Target, a bacterial acyl carrier protein: MTDQDIRQAISEELERIAPDIDFGAVDPTSDLREELDIDSMDFLNFITALHQRLGIDIPELDYPKLTTLDGAAAYVAKTLGESAA

Starting design, a 92-residue minibinder: SEEEKRRLIEEYQRLDRELMRLRKALSKVSEERLEEVERIALEAIEKMKSWIPRFIKATGDPNAPEVVAARIAINGLEKAIAKAKARIAAQQ

Predicted starting complex, target first:
Amino acid sequence: MTDQDIRQAISEELERIAPDIDFGAVDPTSDLREELDIDSMDFLNFITALHQRLGIDIPELDYPKLTTLDGAAAYVAKTLGESAA
Amino acid sequence: SEEEKRRLIEEYQRLDRELMRLRKALSKVSEERLEEVERIALEAIEKMKSWIPRFIKATGDPNAPEVVAARIAINGLEKAIAKAKARIAAQQ
């Protein structure tokens, strides 16, 4: 997957949780839970959706790495690259 | 019991809303208010931390979605405290 494909997948799963999202207004380095006004269960659902959609395993210890758009994209790219190797 | 589980879920929901509100308060907190808001946030973290073993005992499930979500909420507020402190330190 390209970086564009990864960011598109992340955006689509976030829209399922926060359908009012304005991605043009979201700072990609800001905490998604603050930016999107989502609770911790919503964030867990986002992580679960990424796991199911992309076939990646995301250990709970790694969840803090996915709290920003940039962090989530980097995590997915690294994890998919490791799986391909 | 089911009634005890229901009461614990309601308590989780109240605590989660409080933690979320405190994260938002910390994101914009002034230097003058930081110490007060941090103290309140640390107290709320302790309430959620003490809730976790009570829920696990009542349900027998240490990996229940509510327990995982509670740990996410705790981590989120802990990071918000550190971020607020760093932001304010950088302003001095």

The site on the target mixes acidic residues (D31, E34, D37, D39, E60) with hydrophobic ones (I38, M41, F43, L44, Y63, P64), alongside R33, S40 and T67. Every structure and binding effect described here is computed rather than measured. Each trial mutates the binder that is the running best, initially the starting design.

## Trial 1

Problem: Do R71→H and I72→S, in helix 3, make a better binder than the running best?

Solution: No, the predicted binder is far poorer. R71 forms a salt bridge with target E60, while I72 nestles against target S40, F43, L44 and Y63. The variant cannot be placed reliably on the target. Losing either the charge pair or the hydrophobic bulk could be responsible, and neither mutation is kept.

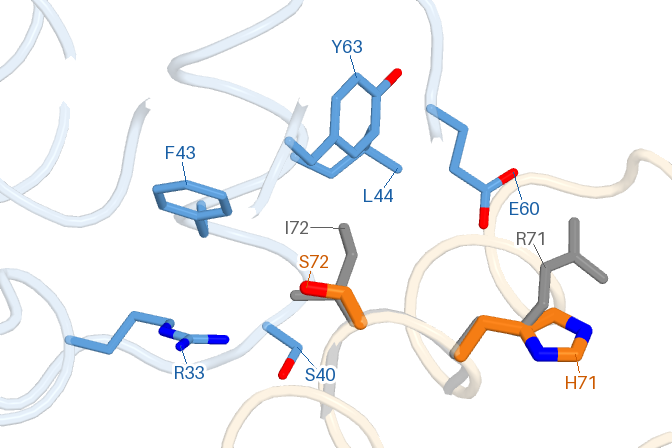
R71→H and I72→S overlaid on the earlier pose near target F43, L44, E60 and Y63, with old side chains gray, new ones orange and target residues blue. Each close-up shows one of several predicted models, with close polar atoms joined by dashes; the discussion ignores those that don't recur across predictions.

## Trial 2

Problem: Would the K79→N variant outcompete the running best for the target?

Solution: Plausibly not; they are predicted to be evenly matched. K79, in helix 3, only grazes target P64, and the shorter asparagine makes no lasting contact. That touch seems dispensable, and the running best stays.

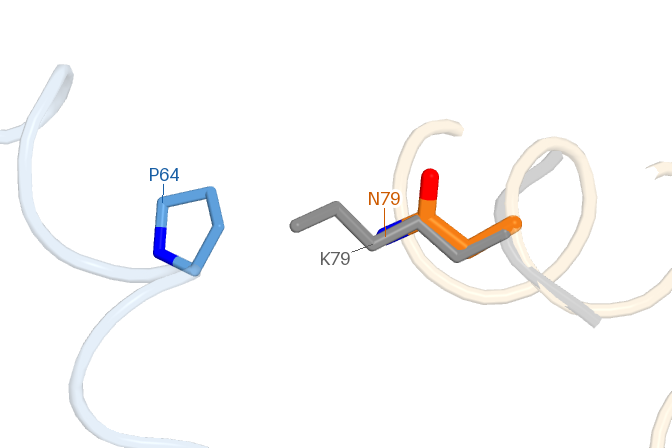
K79→N beside target P64.

## Trial 3

Problem: Does binding get worse or better with Y12→I and D16→L, in helix 1?

Solution: Far worse, by prediction. Y12 brushes target S40 and M41, and D16 lies near the similarly charged target D39. Leucine should remove that repulsion, yet no dependable binding arrangement emerges. The aromatic ring, the polar aspartate or both may matter more, and both stay.

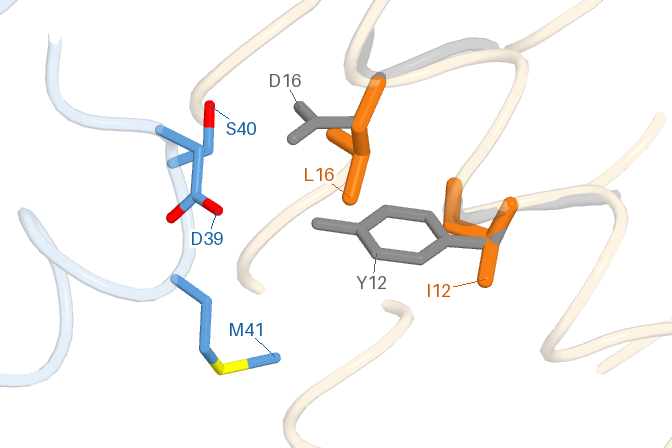
Y12→I and D16→L overlaid on the earlier pose, with target D39, S40 and M41.

## Trial 4

Problem: Does Q13→Y undermine what the running best already does well?

Solution: No, it is predicted to build on it. Q13, in helix 1, has no regular partner, whereas tyrosine lightly touches target M41. Binder D16 also gains a hydrogen bond to target S40. The ring may help settle the helix against this hydrophobic spot. Q13→Y is carried forward.

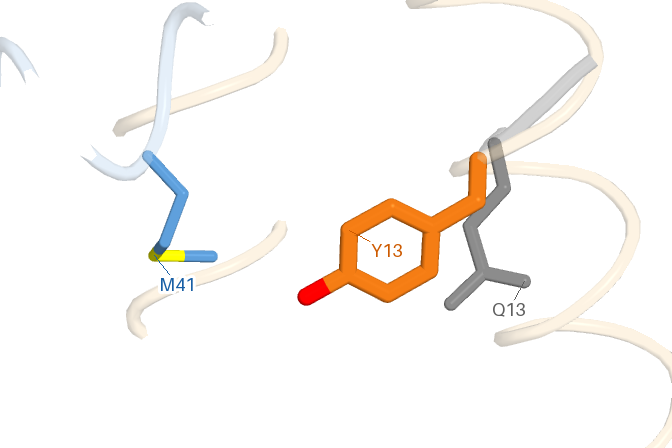
Q13→Y beside target M41.

## Trial 5

Problem: Is D16→Q with R23→E, both in helix 1, a neutral change for binding?

Solution: No, it is computed to be highly detrimental. D16 hydrogen-bonds to target S40 near target D39, and R23 sits near target R33. Both mutations should relieve like-charge pairings, but the variant has no convincing fit. Glutamine may disturb the hydrogen bond, or glutamate may be repelled by target D31 and E34. Neither is kept.

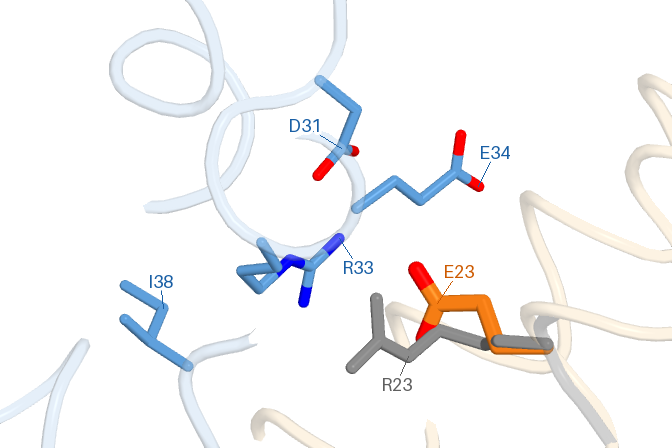
R23→E overlaid on the earlier pose, with target D31, R33, E34 and I38.

## Trial 6

Problem: Is Y12→T an upgrade over the running best?

Solution: No, it is a predicted downgrade. The small threonine loses tyrosine's light contacts with target S40 and M41. Binder M20 also leaves target D39, although binder D16 gains a hydrogen bond to the target S40 backbone. This lone mutation suggests that the ring's reach matters more than its faint contacts imply. Y12 stays.

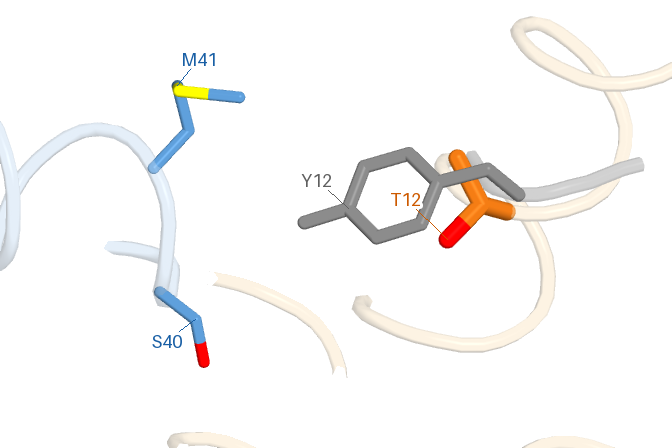
Y12→T beside target S40 and M41.

## Trial 7

Problem: Is the version with R23→K and R71→P a better binder than the running best?

Solution: No, it is expected to bind far more poorly. R23 lies near target R33 and R71 pairs with target E60, but the variant's placement is uncertain. Lysine preserves the charge, whereas proline cannot form the salt bridge and may distort helix 3. Proline is the likelier culprit, though it is not tested alone. Both are dropped.

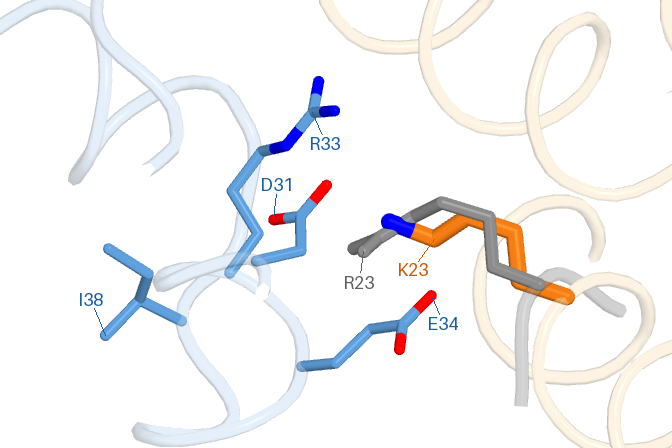
R23→K with target D31, R33, E34 and I38.

## Trial 8

Problem: Would a variant with A69→E and A73→R, in helix 3, outcompete the running best?

Solution: No, it is predicted to lose by a wide margin. A69 rests against target S40 and M41, and A73 just reaches target S40. With long, charged replacements, no trustworthy complex emerges, plausibly because there is too little room for one or both. The alanines stay.

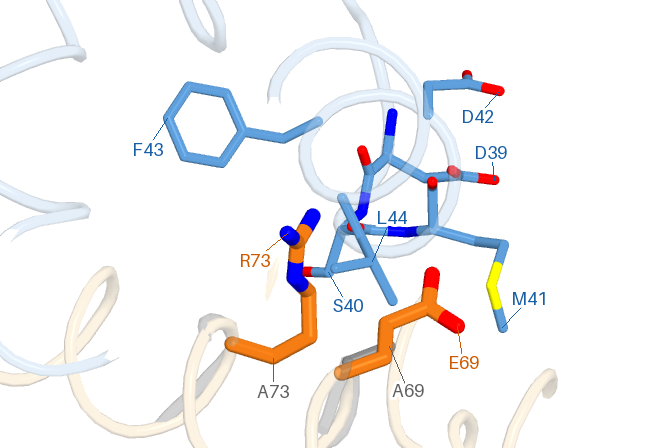
A69→E and A73→R overlaid on the earlier pose, with target residues D39 through L44.

## Trial 9

Problem: Does binding get worse or better with M20→L and R23→M, in helix 1?

Solution: Better, by prediction. M20 lies along target D37, I38 and D39, while leucine leans on target R33 instead. At position 23, methionine replaces a like-charge encounter with target R33 by packing against target R33 and E34. Elsewhere, binder D16 bonds to the target S40 backbone, and binder E66 and V68 meet target M41 and E60, respectively. Less repulsion and closer packing may both contribute, and the pair is carried forward.

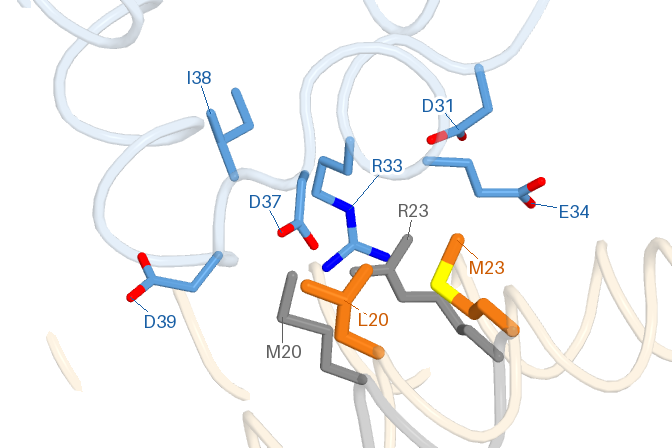
M20→L and R23→M with target D31, R33, E34, D37, I38 and D39.

## Trial 10

Problem: Do R21→E in helix 1 and E66→V in helix 3 undermine the running best?

Solution: No, they improve its modelled binding. R21 has no consistent contact, and glutamate brings a like charge near target D37. Valine touches target M41 more lightly than E66 does. These contacts do not explain the gain. It may be indirect, since binder Y12, D16 and L20 gain packing against target M41, D39 and E34, respectively. Both mutations are carried forward.

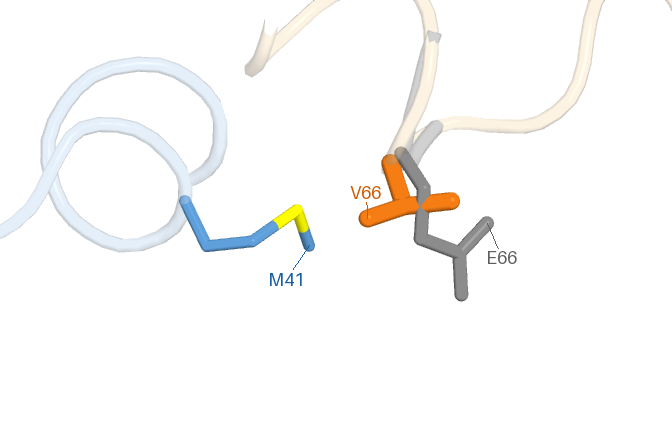
E66→V beside target M41.

## Trial 11

Problem: Is L20→Q with A69→T neutral as far as binding goes?

Solution: No, the predicted harm is large. L20 fits against target R33, E34 and D37, and A69 against target S40 and M41, but the variant finds no reliable position. Polar glutamine may replace leucine's packing poorly, or branched threonine may crowd a close approach. Neither is kept.

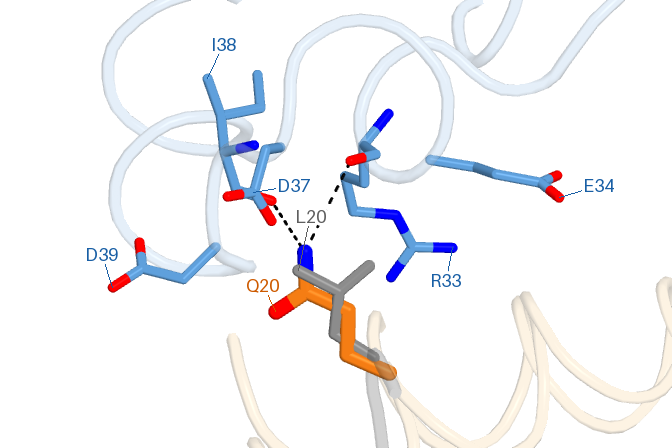
L20→Q with target R33, E34, D37, I38 and D39.

## Trial 12

Problem: Are Y12→V and R17→S, in helix 1, an upgrade for binding?

Solution: No, they are a computed downgrade. Valine still meets target M41 but lacks tyrosine's hydrogen bond to that residue's backbone, and serine loses R17's salt bridge with target D37. Other contacts shift: binder D16 gains a bond to the target M41 backbone, while binder S27 loses one to target E34. Either mutation could account for the decline, and both are dropped.

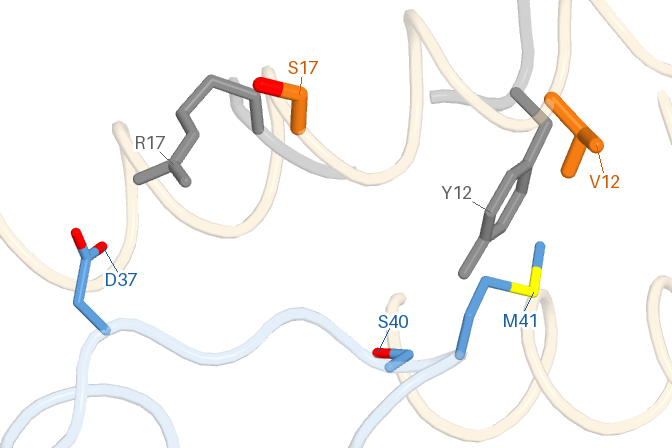
Y12→V and R17→S with target D37, S40 and M41.

## Trial 13

Problem: Would a variant with E2→R in helix 1 and E78→Q in helix 3 outcompete the running best?

Solution: Plausibly not; the predictions put them level. Neither position holds a target contact before or after, though binder D16 loses its packing against target D39. Making the binder more positive away from the interface seems to offer little, even with an acidic target. The running best stays.

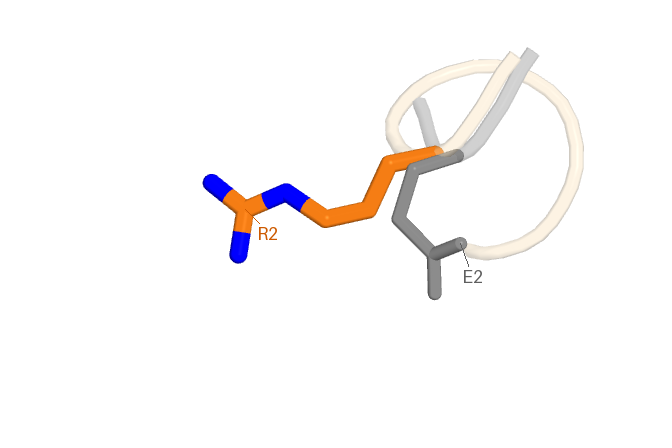
E2→R, with no target residue close enough to be drawn.

## Trial 14

Problem: Does binding get worse or better with S27→H in helix 1 and V68→Y in helix 3?

Solution: Most likely neither, as modelled. Histidine trades serine's hydrogen bond to target E34 for a glancing touch, while tyrosine covers target L44 and E60 as valine does. Both may be tolerated, or their effects may cancel. Neither is carried forward.

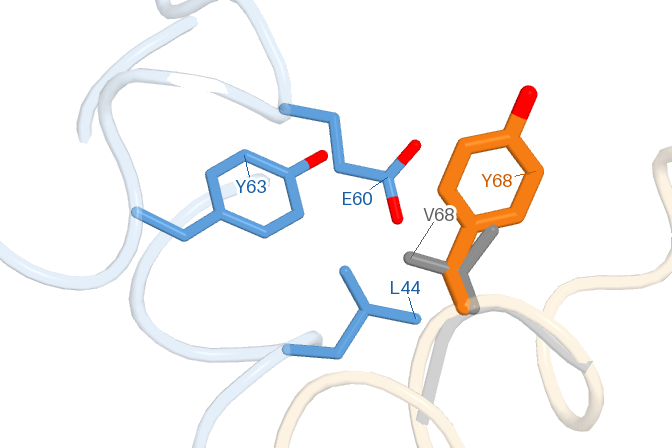
V68→Y with target L44, E60 and Y63.

## Trial 15

Problem: Do Y12→L and L20→M undermine what the running best does well?

Solution: Yes, they are predicted to undermine it severely. Leucine at 12 keeps contact with target M41 but loses the hydrogen bond to its backbone. Methionine at 20 leaves target R33 and E34 to lie against target D37 and I38, and binder S27 loses its bond to target E34. The grip appears to loosen in two places along helix 1, though the effects cannot be separated. Both mutations are dropped.

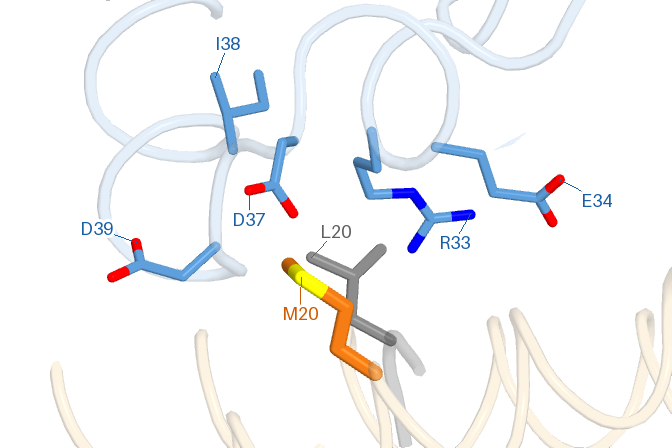
L20→M with target R33, E34, D37, I38 and D39.

## Trial 16

Problem: Is L20→P with S27→T a neutral change for binding?

Solution: No, it is expected to be very detrimental. Threonine retains the hydrogen bond to target E34 and adds packing there, but position 20 shifts from target R33, E34 and D37 to target D37, I38 and D39. Binder R17 loses its salt bridge, and binder Y12 and M23 lose packing. Proline, which lacks a backbone amide hydrogen, probably disturbs helix 1, although it is not tested alone. Neither mutation is kept.

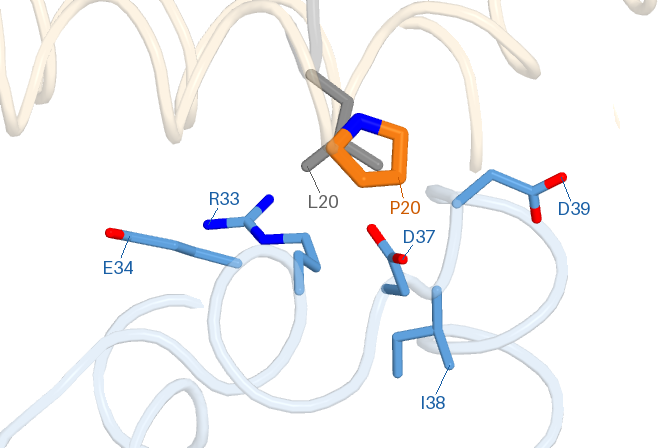
L20→P with target R33, E34, D37, I38 and D39.

## What the target wants

The overall best comes from trial 10 and carries Q13→Y, M20→L, R21→E, R23→M and E66→V. It is predicted to bind far better than the starting design, with a confidently modelled interface.

Final design: SEEEKRRLIEEYYRLDRELLELMKALSKVSEERLEEVERIALEAIEKMKSWIPRFIKATGDPNAPVVVAARIAINGLEKAIAKAKARIAAQQ

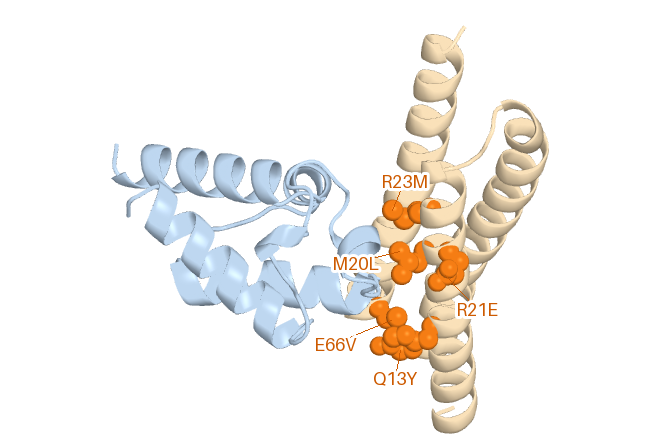
The whole final complex, with the target pale blue, the binder pale orange and side chains that differ from the start as orange spheres.

On binder helix 1, the predictions favor tyrosines at 12 and 13 against target M41, each supported by a single mutation. They also favor nonpolar side chains at 20 and 23, as a pair: L20 against target R33, E34 and D37, and M23 against target D31 and E34. Polar contacts surround this packing. D16 hydrogen-bonds to target S40, S27 to target E34, and the positive R17 and K24 pair with target D37.

On binder helix 3, the favored design has a bulky hydrophobic I72 against target F43, L44 and Y63, a positive R71 opposite target E60, and small alanines at 69 and 73. P65 and V68 add packing against target M41 and L44, respectively. Binder E21 and V66 help as a pair, for unclear reasons.

The predictions argue against removing the ring at 12, introducing proline within these helices, enlarging the alanines, or placing polar side chains at 20 and 72. Both variants that replace D16 also fare badly, despite its like-charged neighbor on the target. Most of these warnings come from paired mutations, so they are firmer for the combinations than for any one residue.